The target is an MBL fold metallo-hydrolase from Actinomycetes: MTRRLPDISAGSALTLHVAGRRIELLHPGRPAHTTGDLIAWLPEERVLFSGDLVFAGLTPLVFMGSVDGALAAVDWLESLQPDVVVPGHGPVLTATGITRVLDEHRRYYRLLLDTAQDGLSRGLTPLQAARQVDLGEFTDWADAERIVLNLHRVYADHAGRDFDVIAAFGDAVAWLGHPMHTSV

The starting binder is a nanobody, numbered sequentially along its chain: QVQLVESGGGLVQAGGSLRLSCAASGRLTDDFLVGWFRQAPGKERESVAAIFWFDGSAHYADSVKGRFTISRDNSKNTVYLQMNSLKPEDTAVYYCAALNLSPTVRSGERFYWGQGTQVTVSS

In silico complex, binder last:
């Protein structure tokens, strides 16, 4: 057996000491928002700089990473028990705001996974699945391009196929119902 | 706000080449996915080629791989489609499209289309 360690793995860390502060640079150990996500954790201050693993008040984008990985990353971030989360986008989170936003992410990622599972079992394309999903609490979050792109990611991951940018872009356009006007 | 203006279409014989340009009036930030669509008469529009602005990575529909090349000039805020070995089946109106993938963008600033440029390939 040839041993080849990954460049980055779950729990991989670089520890820095800057002006007396301990800073841990951590990777979630698998693709999540992207393939190279990185957080900064200050364990003594209990401050977490999450990068785009957390979108406070915004719909996450995960089509360049992994929805399963993003869901696992939420659990991982919560396990650090931060007092403060500085997200990649949106306001700083404290106290119940941390729990609320992490739970919102968890529910959204679950919706993507459930929608894809149902669509695959019924022979629906990602676009057809996107058109049938009940967004519920995420209705005001809904962005046709975003959910369609995210579902293309989940479908590709389930099939063990590469993400097809052309198909995803085409379906995002079809979702908007904007045929490029051909006559004028 | 971004406006897209295509140019470079025309009539060409099969086997010939054309280069389409798409000039953007507003800034295309690294969050953009920019590409070309085409629509032939009586047919559904289809995505032809796309490029991620942040790293310039290019993607193509199977029907045009090896014949078409998408590229960008970041300093001119312009996207190009070099079309070689053209076939009558490539006859269509070609549209430039840009999608802003930023999670913070308002709805009216997310998706932009050009007016199209006609490409006609004669046999």
């Amino acid at each position: 057996m040839t041993r080849r360690l990954p460049d980055i793995s779950a729990g991989s860390a670089l520890t820095l000491h800057v002006a007396g502060r301990r800073i841990e640079l951590l990777h979630p150990g698998r693709p999540a928002h992207t393939t190279g996500d990185l957080i900064a954790w200050l364990p003594e201050e209990r401050v977490l700089f999450s990068g785009d693993l957390v979108f406070a008040g915004l719909t996450p984008l995960v089509f360049m990473g992994s929805v399963d990985g993003a869901l696992a990353a939420v659990d991982w971030l919560e396990s650090l028990q931060p007092d403060v989360v500085v997200p990649g986008h949106g306001p700083v989170l404290t106290a119940t705001g941390i729990t609320r936003v992490l739970d919102e992410h968890r529910r959204y990622y679950r919706l993507l996974l459930d929608t894809a599972q149902d669509g695959l079992s019924r022979g629906l394309t990602p676009l057809q699945a996107a058109r049938q999903v009940d967004l519920g609490e995420f209705t005001d979050w809904a962005d046709a391009e975003r959910i369609v792109l995210n579902l293309h990611r989940v479908y590709a991951d389930h099939a063990g196929r590469d993400f097809d940018v052309i198909a995803a872009f085409g379906d995002a356009v079809a979702w908007l119902g904007h045929p490029m006007h051909t006559s004028v | 706000q971004v406006q897209l203006v295509e140019s470079g279409g025309g009539l060409v014989q099969a086997g010939g080449s054309l280069r389409l340009s798409c000039a953007a009036s507003g800034r295309l930030t690294d969050d953009f996915l920019v590409g070309w669509f085409r629509q032939a008469p009586g047919k559904e529009r289809e995505s032809v080629a796309a490029i991620f602005w942040f790293d310039g990575s290019a993607h193509y529909a199977d029907s045009v791989k090896g014949r078409f090349t998408i590229s960008r000039d970041n300093s001119k805020n312009t996207v190009y489609l070099q079309m070689n070995s053209l076939k009558p089946e490539d006859t269509a109106v070609y549209y430039c499209a840009a999608l802003n993938l930023s999670p913070t963008v308002r709805s009216g600033e997310r998706f932009y289309w050009g007016q199209g440029t006609q490409v006609t390939v004669s046999s």

All structures and binding effects described here are computed predictions, and none has been measured.

The binder's G35, in CDR1, only grazes the target's F169. What is the predicted verdict on G35→M? Neutral. Methionine rests against F169, as does the binder's L101, but its F37 and A50 lose their hold on that ring. One set of contacts seems to be traded for another, and the starting design remains the template, the best design so far.

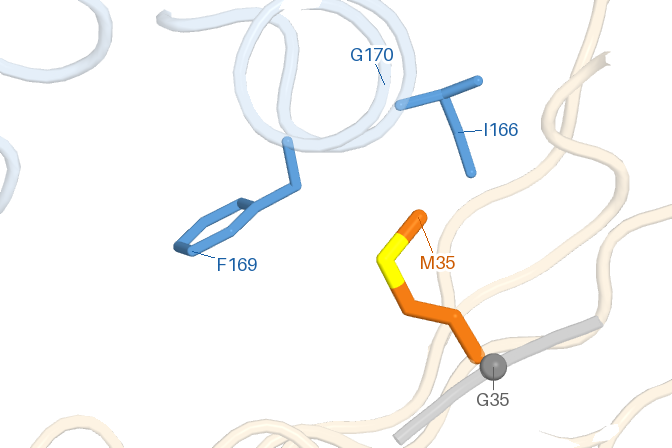
G35→M is shown near target I166, F169 and G170, with the old side chain gray, the new one orange and target residues blue. These views use one predicted model apiece and draw its polar contacts as dashes; the text counts only contacts that most of the models share.

In CDR3, L99 lies against the target's E145 and F169. If we make L99→M, do we lose affinity? No, predicted affinity is kept. Methionine holds on to F169 and exchanges E145 for the target's A172. Two nonpolar side chains of similar size apparently serve equally well, and the template keeps leucine.

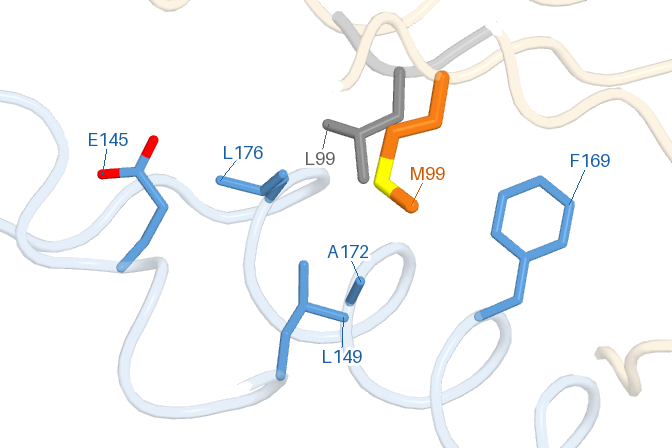
L99→M is shown among target E145, F169 and A172.

Also in CDR3, F111 touches the target's V173 and L176. Is the F111→Y design expected to keep, gain or lose binding? It is likely to keep it. Tyrosine covers the same pair, and the backbone of the binder's L101 gains a hydrogen bond to target R146. The added hydroxyl seems to matter little, and the template is unchanged.

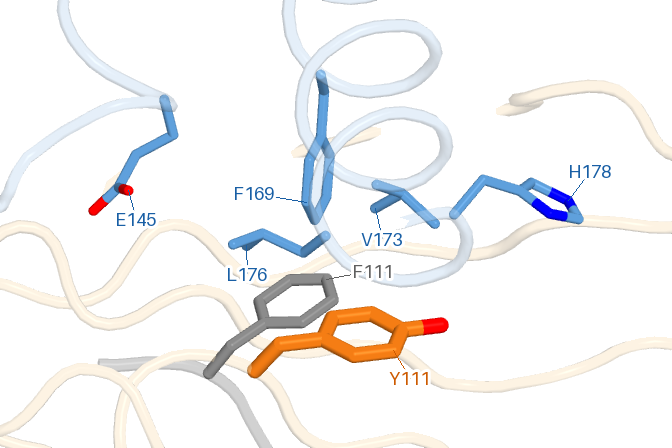
F111→Y is shown beside target V173, L176 and H178.

F111→R puts a charged side chain where the ring meets target V173 and L176. What is the predicted consequence for binding? None. The binder shifts its position and its L101 again bonds to target R146, while arginine still touches both nonpolar residues, probably through its hydrocarbon stem. The replacement is not carried forward.

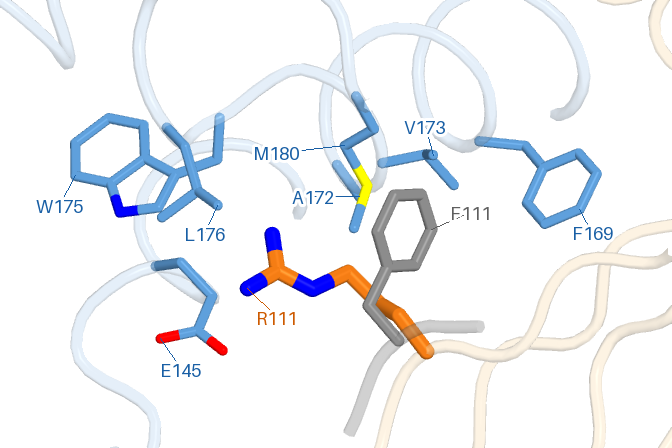
F111→R is shown with target E145, V173, W175 and L176.

The binder's A50 touches target F169, its F52 touches F63, M64 and V165, and its L99 touches E145 and F169. If A50→K, F52→E and L99→R were made together, would binding suffer? Yes, predicted binding would suffer badly. This design cannot be placed reliably on the target, so its contacts are unknown. Pressing charges against a mostly nonpolar surface probably strips them of water with little in return, though no single replacement can be blamed. The template stands.

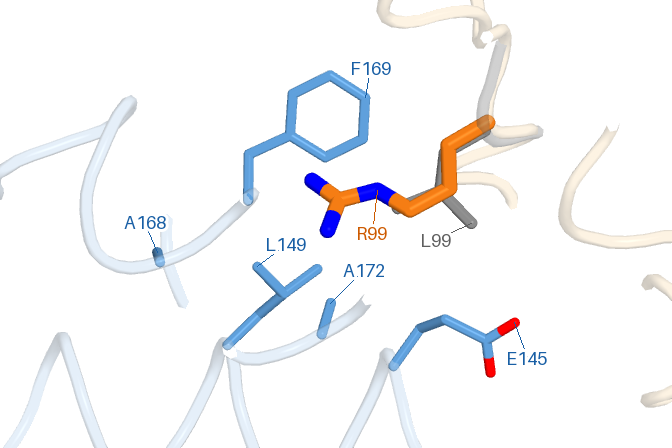
L99→R is shown near target E145, L149 and F169, with the variant laid onto the template's pose.

F111→N swaps the ring lying on target V173 and L176 for a small polar amide. What is the predicted verdict? Neutral. Asparagine reaches only L176, and the binder's W113 loses touch with target M180. These contacts appear to be dispensable, but giving them up earns nothing, so the template keeps F111.

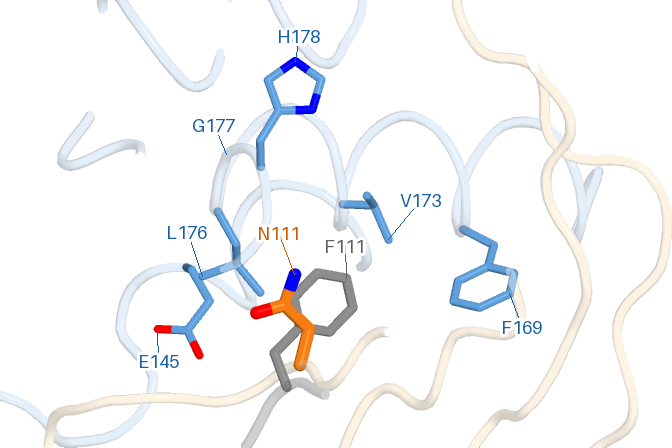
F111→N is shown near target V173, L176 and G177.

R110, in CDR3, lies against the target's D143 and forms a salt bridge with it, but also sits near the target's positive R146. If we make R110→K, do we lose affinity? No, we are predicted to gain it. Lysine bridges to both D143 and E145 on the target, and the close approach to R146 is gone. The backbones of binder L101 and T104 gain hydrogen bonds to R146 and D143 respectively, while binder F111 leaves target L176. A better placed positive charge is the likely reason, and this design becomes the template.

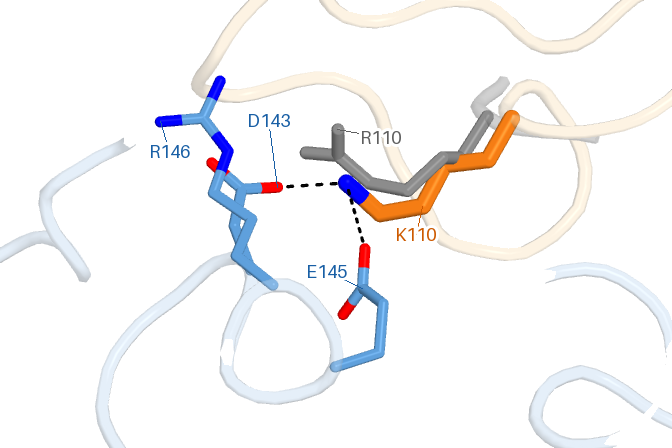
R110→K is shown with target D143, E145 and R146.

In this template, F111 rests only on the target's V173. Should we now expect F111→Y to keep, gain or lose binding? It is likely to keep it. Tyrosine moves onto target L176, H178 and P179 and forms a hydrogen bond with the H178 backbone. That bond may merely replace one to water, and the template stays as it is.

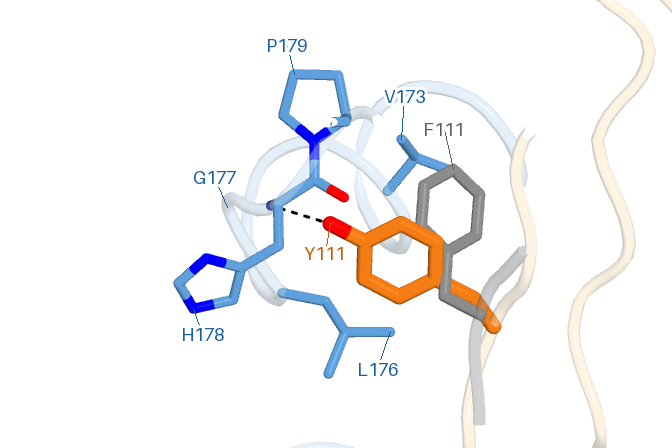
F111→Y is shown beside target V173, L176, H178 and P179.

The binder's F54 brushes target M64, its T104 bonds through the backbone to target D143, and its G108 has no lasting contact. What verdict describes the predicted binding consequence of F54→N, T104→S and G108→L together? None. Serine preserves the backbone bond, while neither N54 nor L108 settles on the target. Little changes at the interface, which probably explains the result, and none of the three is kept.

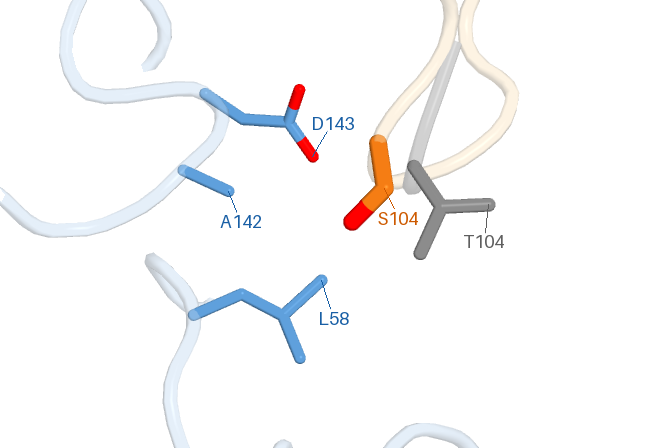
T104→S is shown near target L58, A142 and D143.

S102, in CDR3, makes only glancing contact with the target's D143 and R146. If S102→P were made, would binding suffer? Yes, it is predicted to suffer. Yet the proline backbone bonds to R146, and the binder's P103, K110 and F111 all gain contacts, so the contacts do not explain the loss. Two consecutive prolines may strain the loop. The template keeps serine.

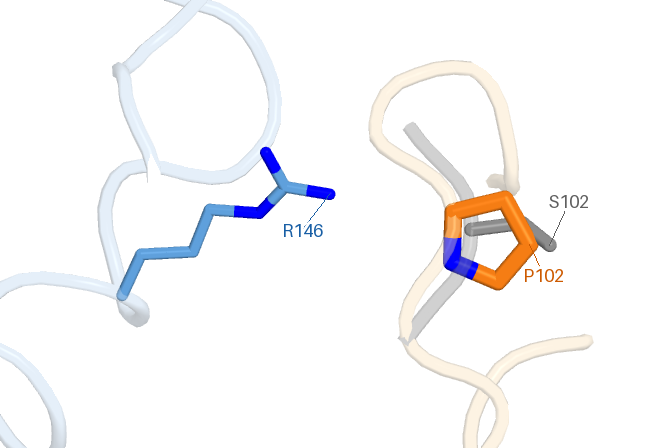
S102→P is shown beside target R146.

The binder's T104 holds target D143 through its backbone alone. What is the predicted verdict on T104→G? Beneficial. Glycine retains that hydrogen bond, and binder F111 regains target L176. Since serine brought no gain in an earlier combination, the benefit may come from backbone angles that glycine adopts more easily. This design becomes the template, carrying G104 along with K110.

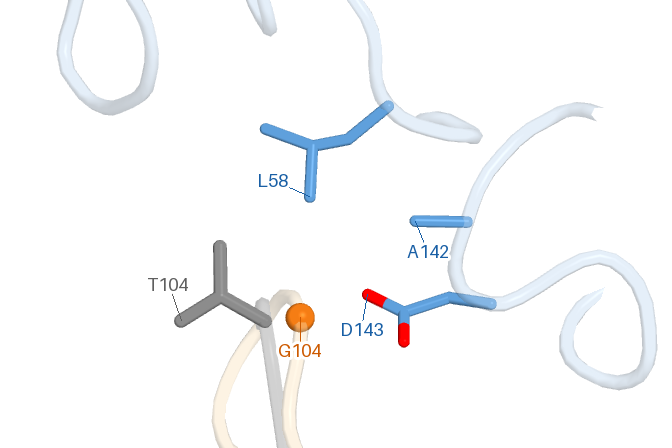
T104→G is shown near target L58, A142 and D143.

At the base of CDR3, A97 scarcely reaches the target's F169. If we make A97→I, do we lose affinity? No, modelled affinity is kept. Isoleucine fits against target F169 and V173, but the binder already covers both, so more bulk there may add little. The template keeps alanine.

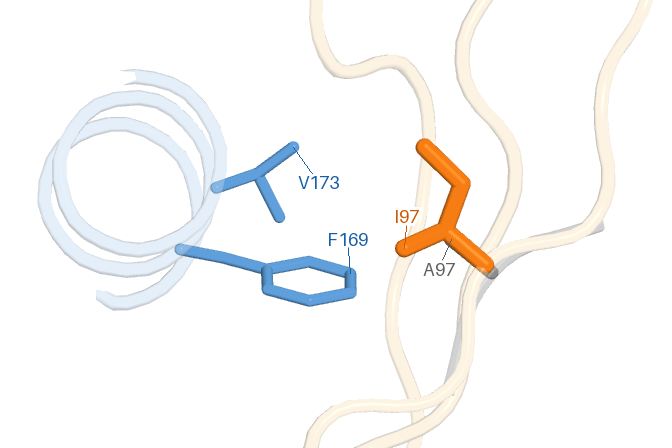
A97→I is shown with target F169 and V173.

The binder's P103 leans on target H89, its G104 bonds to D143, and its F111 touches V173 and L176. Is a design with P103→Q, G104→Y and F111→M expected to keep, gain or lose binding? It is likely to lose it. Glutamine touches target F55, L58 and H89 and bonds to H89 and R146, tyrosine adds target L58, H89 and A142, and methionine keeps the old contacts. The richer interface does not account for the decline. Losing glycine's freedom is a plausible cause, but the replacements are not separated, and all are dropped.

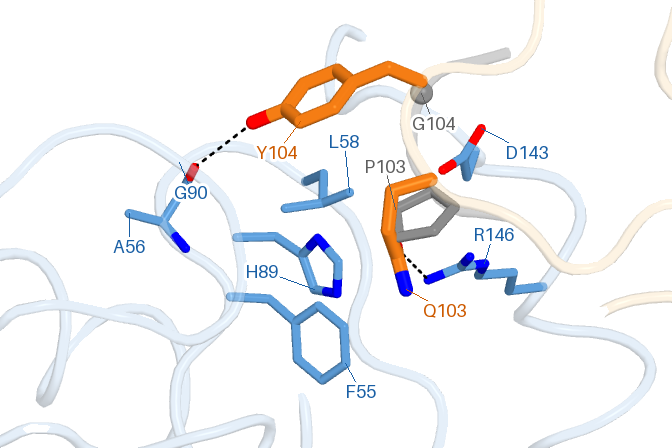
P103→Q and G104→Y are shown among target F55, L58, H89, D143 and R146.

F54→R replaces the CDR2 ring that skims the target's M64. What is the expected effect on binding? None. Arginine finds no stable partner and can presumably keep its charge in water. The template is unchanged.

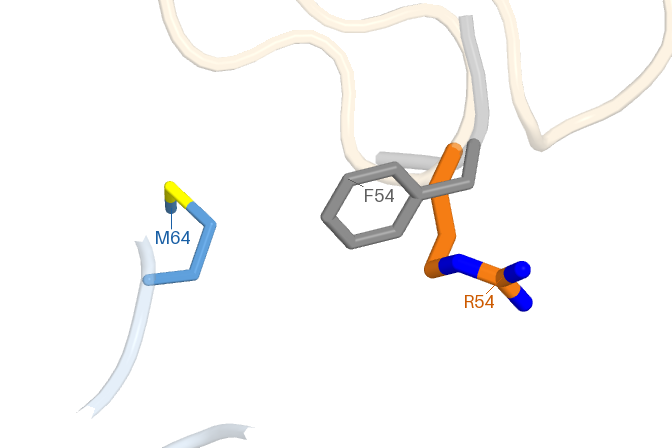
F54→R is shown near target M64.

The binder's K110 forms salt bridges with target D143 and E145. If K110→S were made, would binding suffer? Yes, computed binding would suffer. Serine makes only faint contact with target E145 and L176, and a new backbone bond from binder S102 to target R146 does not compensate. The lost salt bridges are the likely cause, so lysine stays.

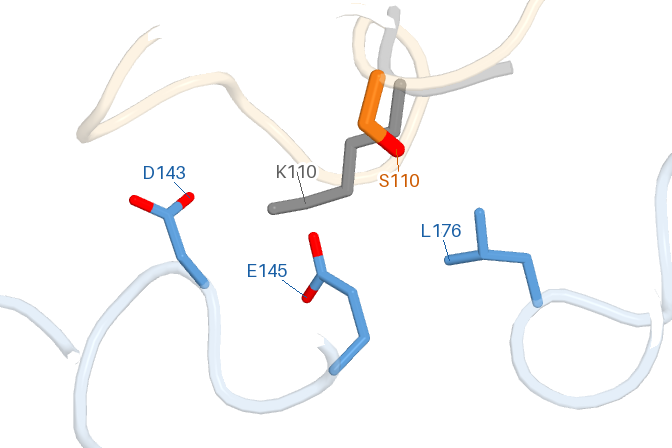
K110→S is shown with target D143, E145 and L176.

The binder's S102 grazes target D143 and R146, its P103 rests on H89, and its F111 covers V173 and L176. What is the predicted verdict on S102→G, P103→N and F111→L together? Beneficial. The glycine backbone and the asparagine both bond to R146, asparagine also lies against target F55 and L58, and leucine keeps the ring's contacts. A more pliable loop may fit better around R146, though no single replacement can take the credit. All three enter the template.

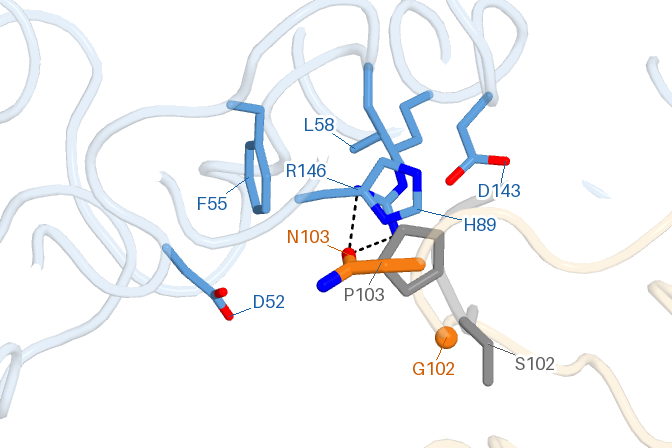
S102→G and P103→N are shown among target F55, L58, H89, D143 and R146.

The binder's L111 touches target V173 and L176. If we make L111→I, do we lose affinity? No, affinity is expected to hold. Isoleucine retains only L176, while the binder's framework residue Y95 picks up target M180. This fits the tolerance already seen at position 111, and the template keeps leucine.

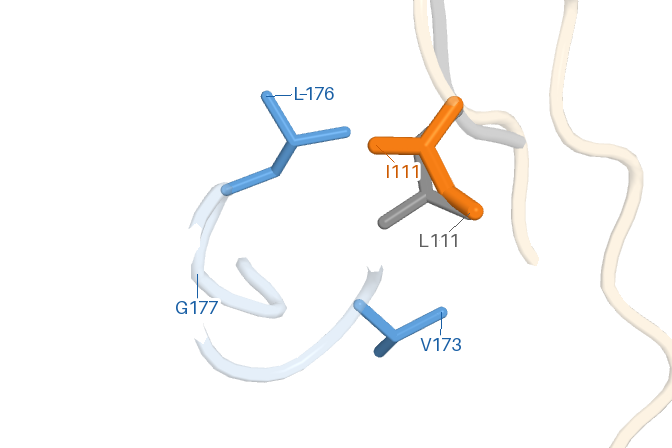
L111→I is shown beside target V173, L176 and G177.

The best design overall carries S102→G, P103→N, T104→G, R110→K and F111→L. It is predicted to bind far better than the starting nanobody, and its interface is modelled with confidence.

Its sequence is: QVQLVESGGGLVQAGGSLRLSCAASGRLTDDFLVGWFRQAPGKERESVAAIFWFDGSAHYADSVKGRFTISRDNSKNTVYLQMNSLKPEDTAVYYCAALNLGNGVRSGEKLYWGQGTQVTVSS

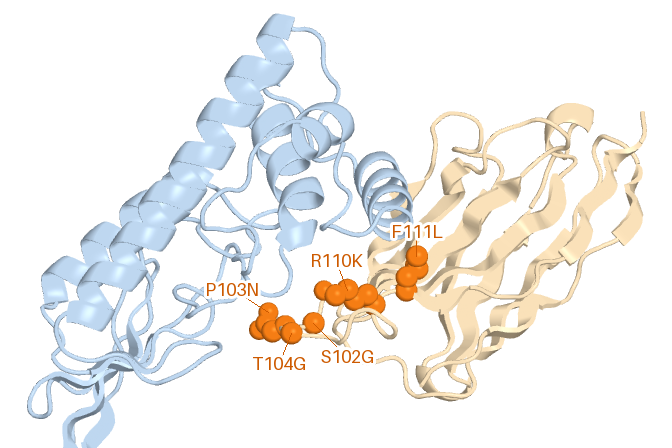
The final complex is shown with the target pale blue, the binder pale orange and the side chains that differ from the start as orange spheres.

The predictions favor a binder that meets this target's nonpolar surface with nonpolar side chains. The binder's L33, F37, A50 and L99 surround target F169, its F52 and L101 cover target F63, and its F37, L111 and W113 meet target V173. Extra bulk at binder position 35 or 97 brings no predicted gain, and placing charges at 50, 52 and 99 together is the change most clearly to avoid.

At the target's charged patch of D143, E145 and R146, the predictions favor lysine at binder position 110, where it reaches both acids and outperforms arginine and serine. They also favor glycine at 104, and glycine at 102 with asparagine at 103, a pair tested only alongside L111. Proline at 102 is disfavored, as is the combination of Q103, Y104 and M111, although both add contacts. Binder positions 54 and 111 accept quite varied side chains, so the predicted gains appear to rest mainly on a well placed positive charge and a supple CDR3 loop beside an intact nonpolar core.